User: The target is an archaeal restriction endonuclease: MRRTDPGERWGDVVADSDATAAEYRDRGWTAVAAHPGDVNPVADAARVDVLLPGSEFEEANALVGDAEIDAVRVYAAAGEGVEYRLVVAEDDDAAVAVCVPTYLGTDEFEVLRAAADAAGALTVRLRPLDDRDVVEIDVTDPAVFFDEPADA

The starting minibinder is: MRRYYYLVRVPGPSGIEYEHYDSVDVDDDDLDDDEDVVYYIRRYLGNRYLLEVTKKPVPTTRLPQ

Structure prediction before any mutation:
Amino acid sequence: MRRTDPGERWGDVVADSDATAAEYRDRGWTAVAAHPGDVNPVADAARVDVLLPGSEFEEANALVGDAEIDAVRVYAAAGEGVEYRLVVAEDDDAAVAVCVPTYLGTDEFEVLRAAADAAGALTVRLRPLDDRDVVEIDVTDPAVFFDEPADA
Amino acid sequence: MRRYYYLVRVPGPSGIEYEHYDSVDVDDDDLDDDEDVVYYIRRYLGNRYLLEVTKKPVPTTRLPQ
């Protein structure tokens, strides 16, 4: 079982995710904030699986399942042994946004980074408990997720 | 057209300071000859808390096109 403790800052990250969705709604957009049960890196596939309660999955699927996601923004923070990534998928034409807070243990984060760099891509996959359907958010440039400045 | 990456500090209501790393494509015609690209990007972002700007080559030799 490769499960990471979400750490001490997770509650604050989730609250900030909720506030981000509210900011979109204040601009007249339709927005939801997910409340993940588990976040599971799948390094072989350069992917992060985000487990949602069924009702939240259905809300996200209704907004972005058929949408043309045209921007993915990522807000990065860290705690002791944990990397936090608040992923926001937007479809500007439809004025919809889905906010997905994630957490990864530092070791798993680095393994995922190496795989995503090699693939040139990262996928954030939203999943319901029953695995009947998925929503995929493609991060076309993985540097955006991994918070990697170019210059050393 | 050149791609620049930038890093911005984004304070959250909880007190967490987030980093937002992203890119923008800048047309050479949009820059004056001597204009600092950092200053241009700061104006483009609307005076956010810009920490750094860098230019990355597009990795074309390691991935299928």

Every structure and binding effect here is a computed prediction, presumably reasonable but not measured.

The first variant is Y5R+Y21I+T54Y+K56F. Binder Y5 hydrogen-bonds to target D141, and Y21 lies against target A143, D147, E148 and P149. K56 grazes target P149 and A150, while T54 has no steady contact. What happens?

Model: Predicted affinity falls, and no reliable pose emerges. Losing the contacts of both tyrosines may contribute, but the four mutations cannot be separated. The starting design remains the parent, the best so far on which each variant is built.

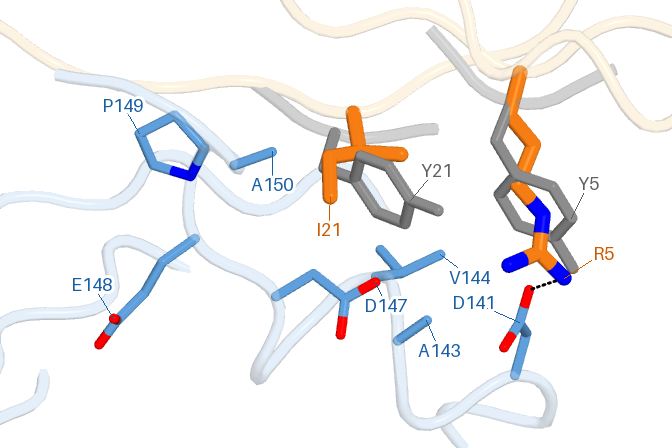
Y21I and Y5R near target D141, D147 and P149, with old side chains gray, new ones orange and target residues blue. In every panel, a dashed line is a polar contact in that particular model; the text goes by what most predictions agree on, which may be fewer bonds.

User: What about V10A+E19L? V10 touches target Y75. E19 pairs its backbone with target A76 but sits near the similarly charged target D147.

Model: The modelled interface deteriorates, leaving the binder's placement uncertain. Alanine may be too short to reach Y75, and any relief of charge repulsion is not enough to rescue the pair.

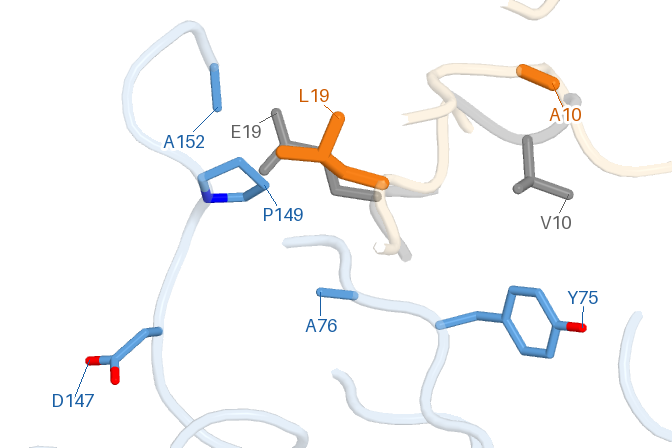
E19L and V10A beside target Y75, A76 and D147.

User: And V10I+G12Y+P13H+Y18L? V10 meets target Y75, P13 rests on target D16, and G12 brushes it. Y18 hydrogen-bonds to D16 and lies against it and target Y75, A76 and A77.

Model: Predicted affinity falls sharply, with no dependable pose. Leucine lacks the ring and hydroxyl with which Y18 spans the target's helix and strand, and tyrosine at 12 may crowd the helix.

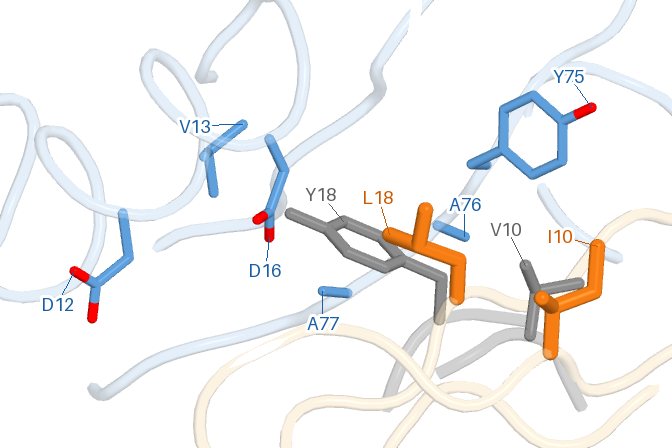
Y18L and V10I, laid onto the parent's pose, near target D16, Y75 and A77.

User: How does G12Q+D22E fare? G12 only skims target D16, and D22 skims target R73 and V144.

Model: The modelled interface deteriorates badly. No clear binding arrangement remains, so the cause is uncertain, though one or both longer side chains may lack room.

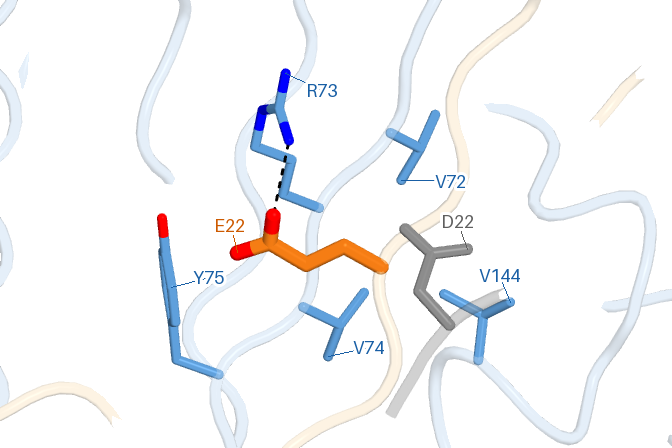
D22E near target R73, V74 and V144.

User: What does E19T+T54L do? E19 has its backbone bond to target A76, near target D147, and T54 makes no lasting contact.

Model: Predicted affinity falls. T19 keeps the backbone bond and removes the like-charge pairing, while L54 still does not engage the target. These contacts do not explain the loss.

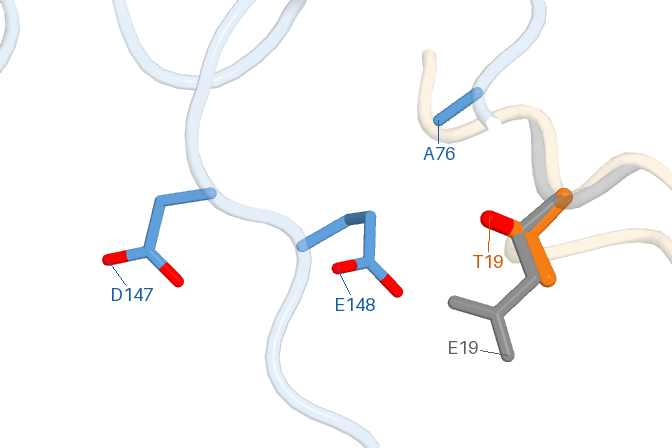
E19T beside target A76, D147 and E148.

User: Consider G12A+Y21R+I41E+Q65N. G12 grazes target D16, Y21 covers target A143, D147, E148 and P149, and I41 and Q65 have no steady contacts.

Model: Predicted affinity rises greatly, and this becomes the parent. R21 forms a salt bridge with target D147, and A12 rests against target D16. The pose shifts: binder D22 gains a salt bridge to target R73, while V10 and P13 lose contact with target Y75 and D16. Binder R42 and R43 also approach the like-charged target R73 and R27. The new charge pairs and added methyl group plausibly outweigh those costs, though no single mutation can take the credit.

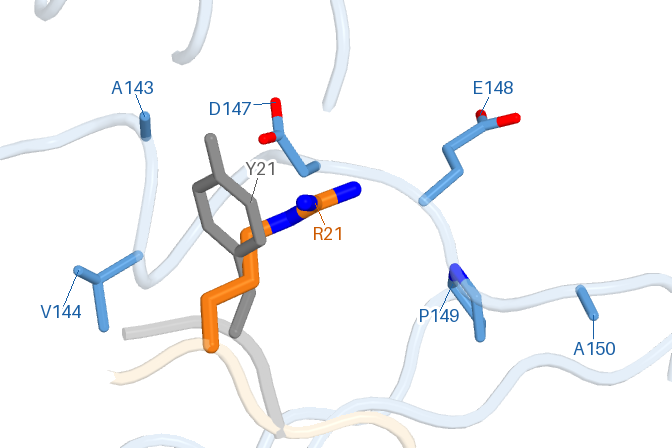
Y21R among target A143, D147, E148 and P149.

User: Next is S14N+E19Y+R21N+Y44F. S14 touches target D12 and hydrogen-bonds to target D16. E19 contacts target A76 and P149, R21 pairs with target D147, and Y44 leans on target R73 and Y75.

Model: The modelled interface deteriorates severely, and the binder cannot be placed reliably. Neutral asparagine cannot keep the salt bridge at 21, one likely cost among several.

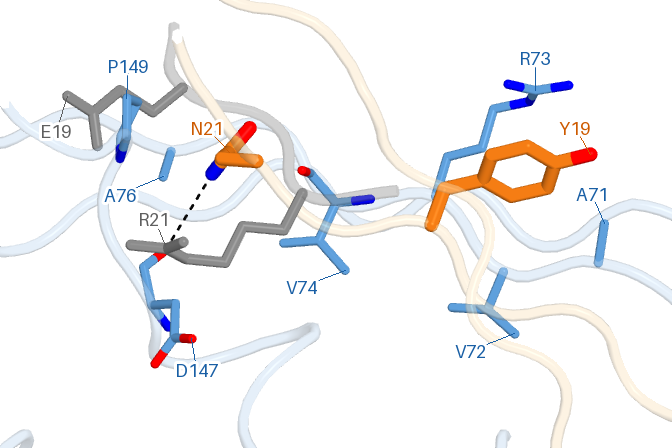
R21N and E19Y near target A76, D147 and P149.

User: What about Y18I+E19V+H20D+L45W? Y18 spans target D16 and Y75 through A77, and E19 meets target A76 and P149. H20 hydrogen-bonds to target R73 and the V74 backbone and touches Y75. L45 sits against target T20 and Y75.

Model: There is a large fall in predicted affinity, without a trustworthy pose. Three consecutive side chains change on the strand that pairs with the target, probably stripping away much of its packing and hydrogen bonding.

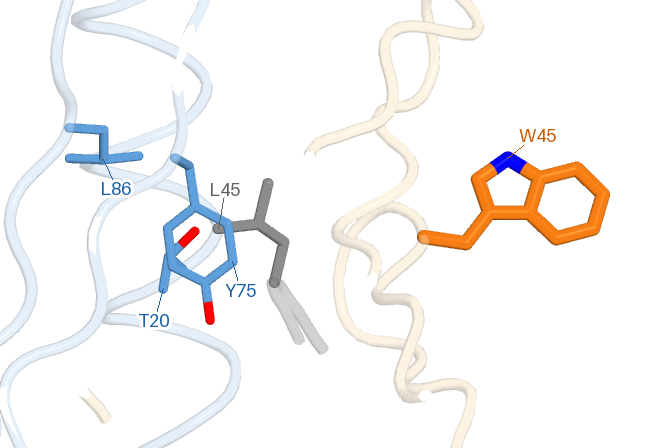
L45W, laid onto the parent's pose, beside target T20, Y75 and L86.

User: And R9D+G46R? The binder's R9 has no steady target contact, and G46 brushes target E23.

Model: Predicted affinity falls steeply, and the docking becomes uncertain. Arginine near E23 looks complementary, so the contacts offer little explanation. The loop may need glycine's flexibility, or the charge reversal at 9 may be unfavorable near an acidic target.

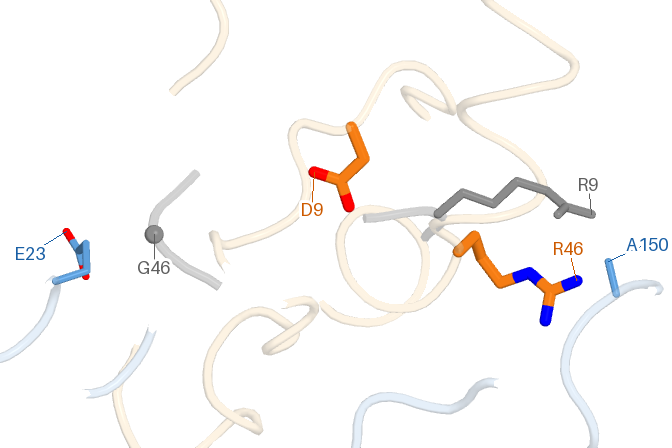
G46R and R9D, laid onto the parent's pose, with target E23 and A150.

User: How about P57G+P59E? Neither proline touches the target consistently.

Model: The modelled interface improves, and both mutations carry forward. Neither new residue engages the target, but binder R42 no longer sits close to target R73. An indirect adjustment that eases repulsion is possible.

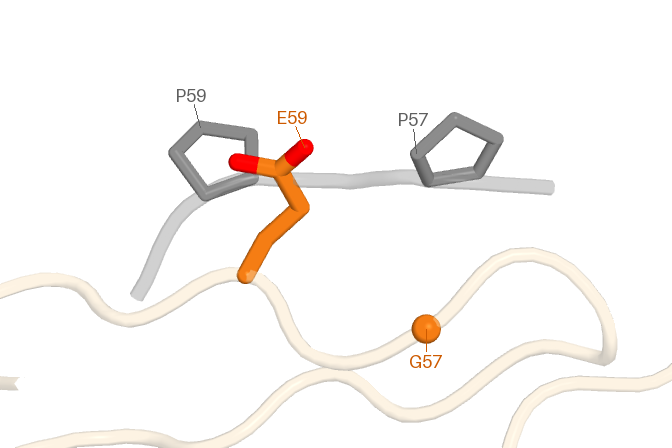
P57G and P59E, with the old binder laid onto the new pose and no target residue near enough to draw.

User: What happens with A12N+I16N+R21K+Y44I? A12 touches target D16, I16 lies on target R9 and D12, and Y44 on target R73 and Y75. R21 now hydrogen-bonds to the backbones of target D147 and E148.

Model: Predicted affinity falls a long way, with no convincing pose. Lysine keeps the charge but may not reproduce arginine's spread of hydrogen bonds, and packing at 16 and 44 may suffer too.

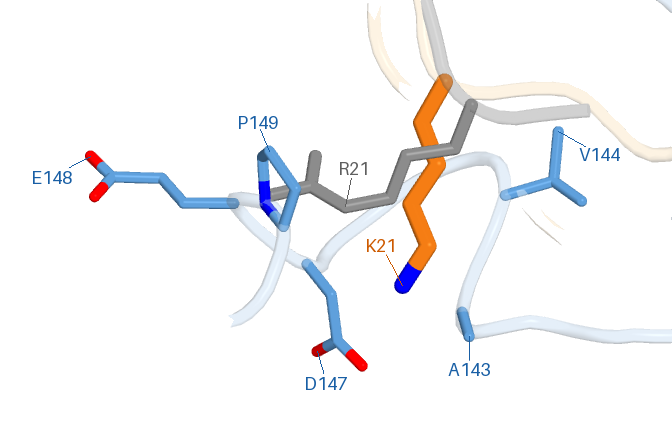
R21K near target D147, E148 and P149.

User: And N47H+T60V? Neither N47 nor T60 has a steady target contact.

Model: Predicted affinity rises, making this the parent. H47 and V60 make no lasting contacts either, but binder Y5 now rests on target A150 and R21 regains its salt bridge with target D147. The effect appears indirect, perhaps through valine's preference for strands.

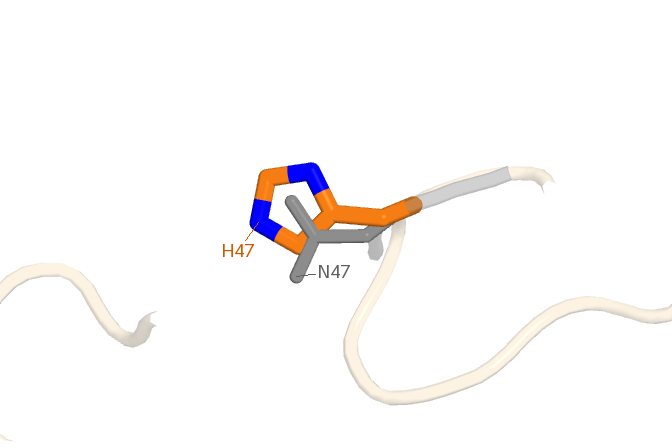
N47H, with no target residue close enough to draw.

User: Consider S14T+E19Y. S14 touches target D12 and hydrogen-bonds to target D16 through both backbone and side chain. E19 pairs with target A76 and lies against target D147.

Model: The modelled interface deteriorates. T14 keeps the D16 bonds, and Y19 keeps the A76 bond while resting on target P149. Binder R21 picks up target A143 but loses its D147 backbone bond and E148 contact, and Y5 leaves target A150. A ring at 19 may disturb these neighbors.

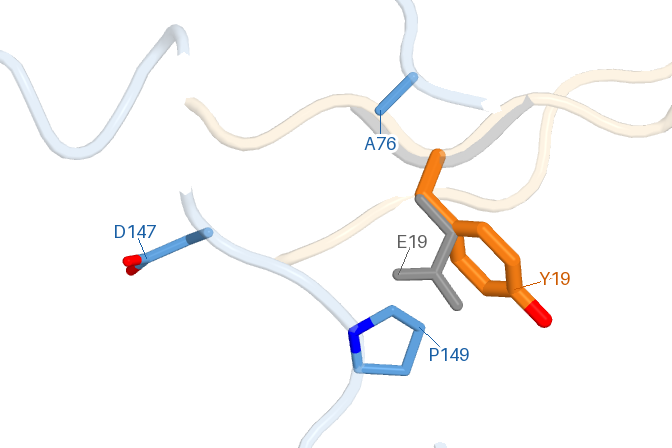
E19Y beside target A76, D147 and P149.

User: What about I16W+E19F? I16 rests on target R9 and D12, and E19 contacts target A76 and D147.

Model: Predicted affinity falls markedly. W16 keeps target R9 but trades D12 for A77 and A78. F19 behaves like Y19, with the same losses at binder Y5 and R21, although R43 gains a backbone bond to target R73. The repetition supports the idea that a ring at 19 is disruptive, and tryptophan may add a poor fit of its own.

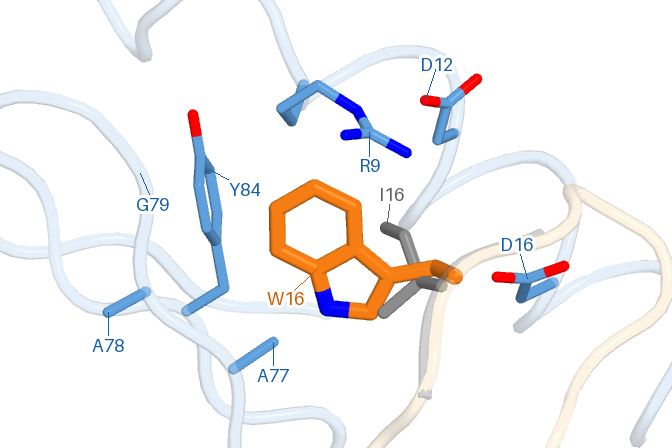
I16W among target R9, D12, A77 and A78.

User: How does S14A+L45Y do? S14 touches target D12 and bonds to target D16, while L45 lies against target T20 and Y75.

Model: Predicted affinity falls. Y45 adds contacts with target D16 and A19 and hydrogen bonds to target T20 and E23. However, A14 loses the side-chain bond to D16, binder H20 slips off target R73, and Y5 leaves target A150. The serine hydroxyl may be worth more than the added contacts.

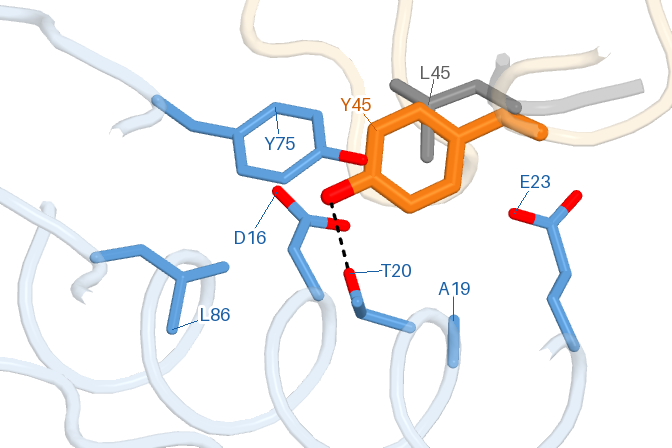
L45Y, with the old binder laid onto the new pose, near target D16, T20, E23 and Y75.

User: And Y18W+R43N? Y18 bonds to target D16 and covers target Y75 through A77. R43 forms a salt bridge with target E23 while lying against the like-charged target R27.

Model: The modelled interface deteriorates. W18 keeps a D16 bond and also reaches target V13, Y84 and L86, while N43 hydrogen-bonds to target R27 and R73. But the E23 salt bridge disappears, as does the one between binder D22 and target R73, which may outweigh the extra packing.

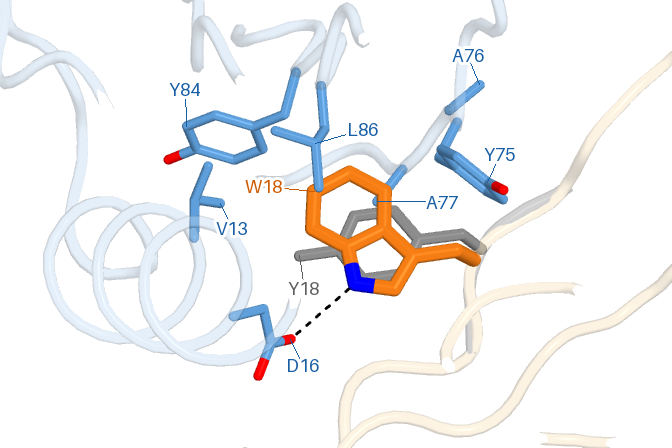
Y18W among target V13, D16, Y75, Y84 and L86.

User: What does Y5I+A12E+P13V+R21V do? Y5, A12 and P13 touch target A150, D16 and A19, respectively. R21 bonds to target D147 and stretches along E148 and P149.

Model: A steep fall in predicted affinity follows. I5 and V13 still contact the target, and V21 touches D147 and P149 without the salt bridge or hydrogen bond. E12 bonds to target T20 but brings negative charge near target D16 and E23. Poorer charge matching at both sites is the likely cause.

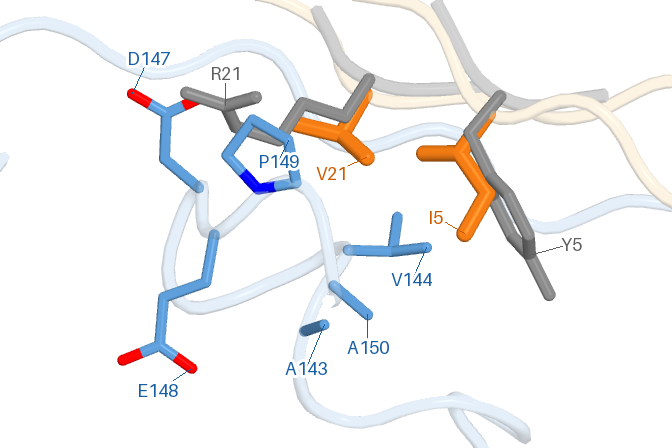
R21V and Y5I near target D147, P149 and A150.

User: And V10L+R21S? V10 is back against target Y75 in this parent, and R21 has its bonds to target D147 and contacts with E148 and P149.

Model: The modelled interface deteriorates greatly. L10 still meets Y75, whereas S21 only skims target V144 and D147. Losing arginine's reach and charge seems the likelier cause.

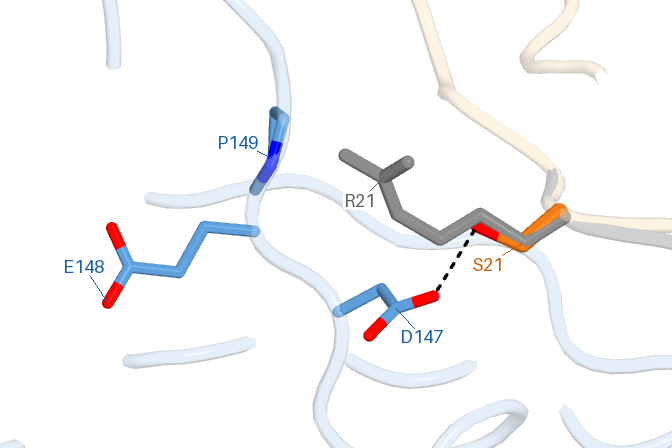
R21S beside target D147, E148 and P149.

User: Which design is best overall, and what does this target want from a binder?

Model: The best carries G12A+Y21R+I41E+N47H+P57G+P59E+T60V+Q65N, with a confidently modelled interface and much higher predicted affinity than the start: MRRYYYLVRVPAPSGIEYEHRDSVDVDDDDLDDDEDVVYYERRYLGHRYLLEVTKKGVEVTRLPN

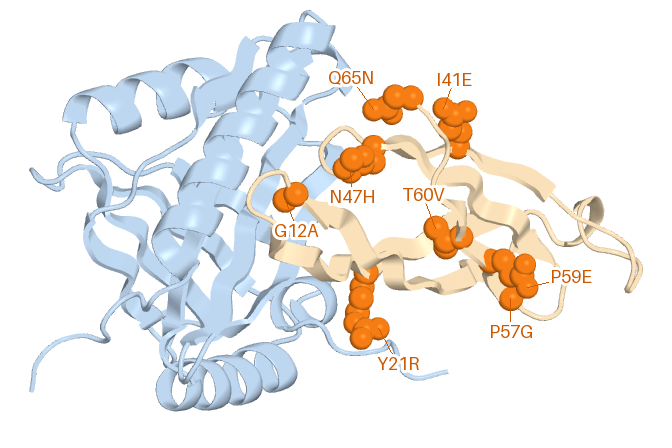
The whole final complex, with the target pale blue, the binder pale orange and side chains that differ from the start as orange spheres.

The predictions favor a binder strand that pairs with target A76 through the backbone at position 19. Around it, they favor tyrosine at 18 to link target D16 with Y75 through A77, histidine at 20 to bond to the target V74 backbone, and matched charges: binder R21 with target D147, D22 with target R73, and R43 with target E23.

Along the target helix, they favor small A12, the hydroxyl of S14 and aliphatic I16, while binder V10, Y44 and L45 supply hydrophobic packing around target Y75. Mutations away from the interface can also help.

They disfavor variants with residues larger than alanine at 12, rings at 19, replacements for arginine at 21, or extra bulk at 16, 18 or 45, even when contacts are added. Every variant combines mutations, so these preferences for individual positions remain inferences.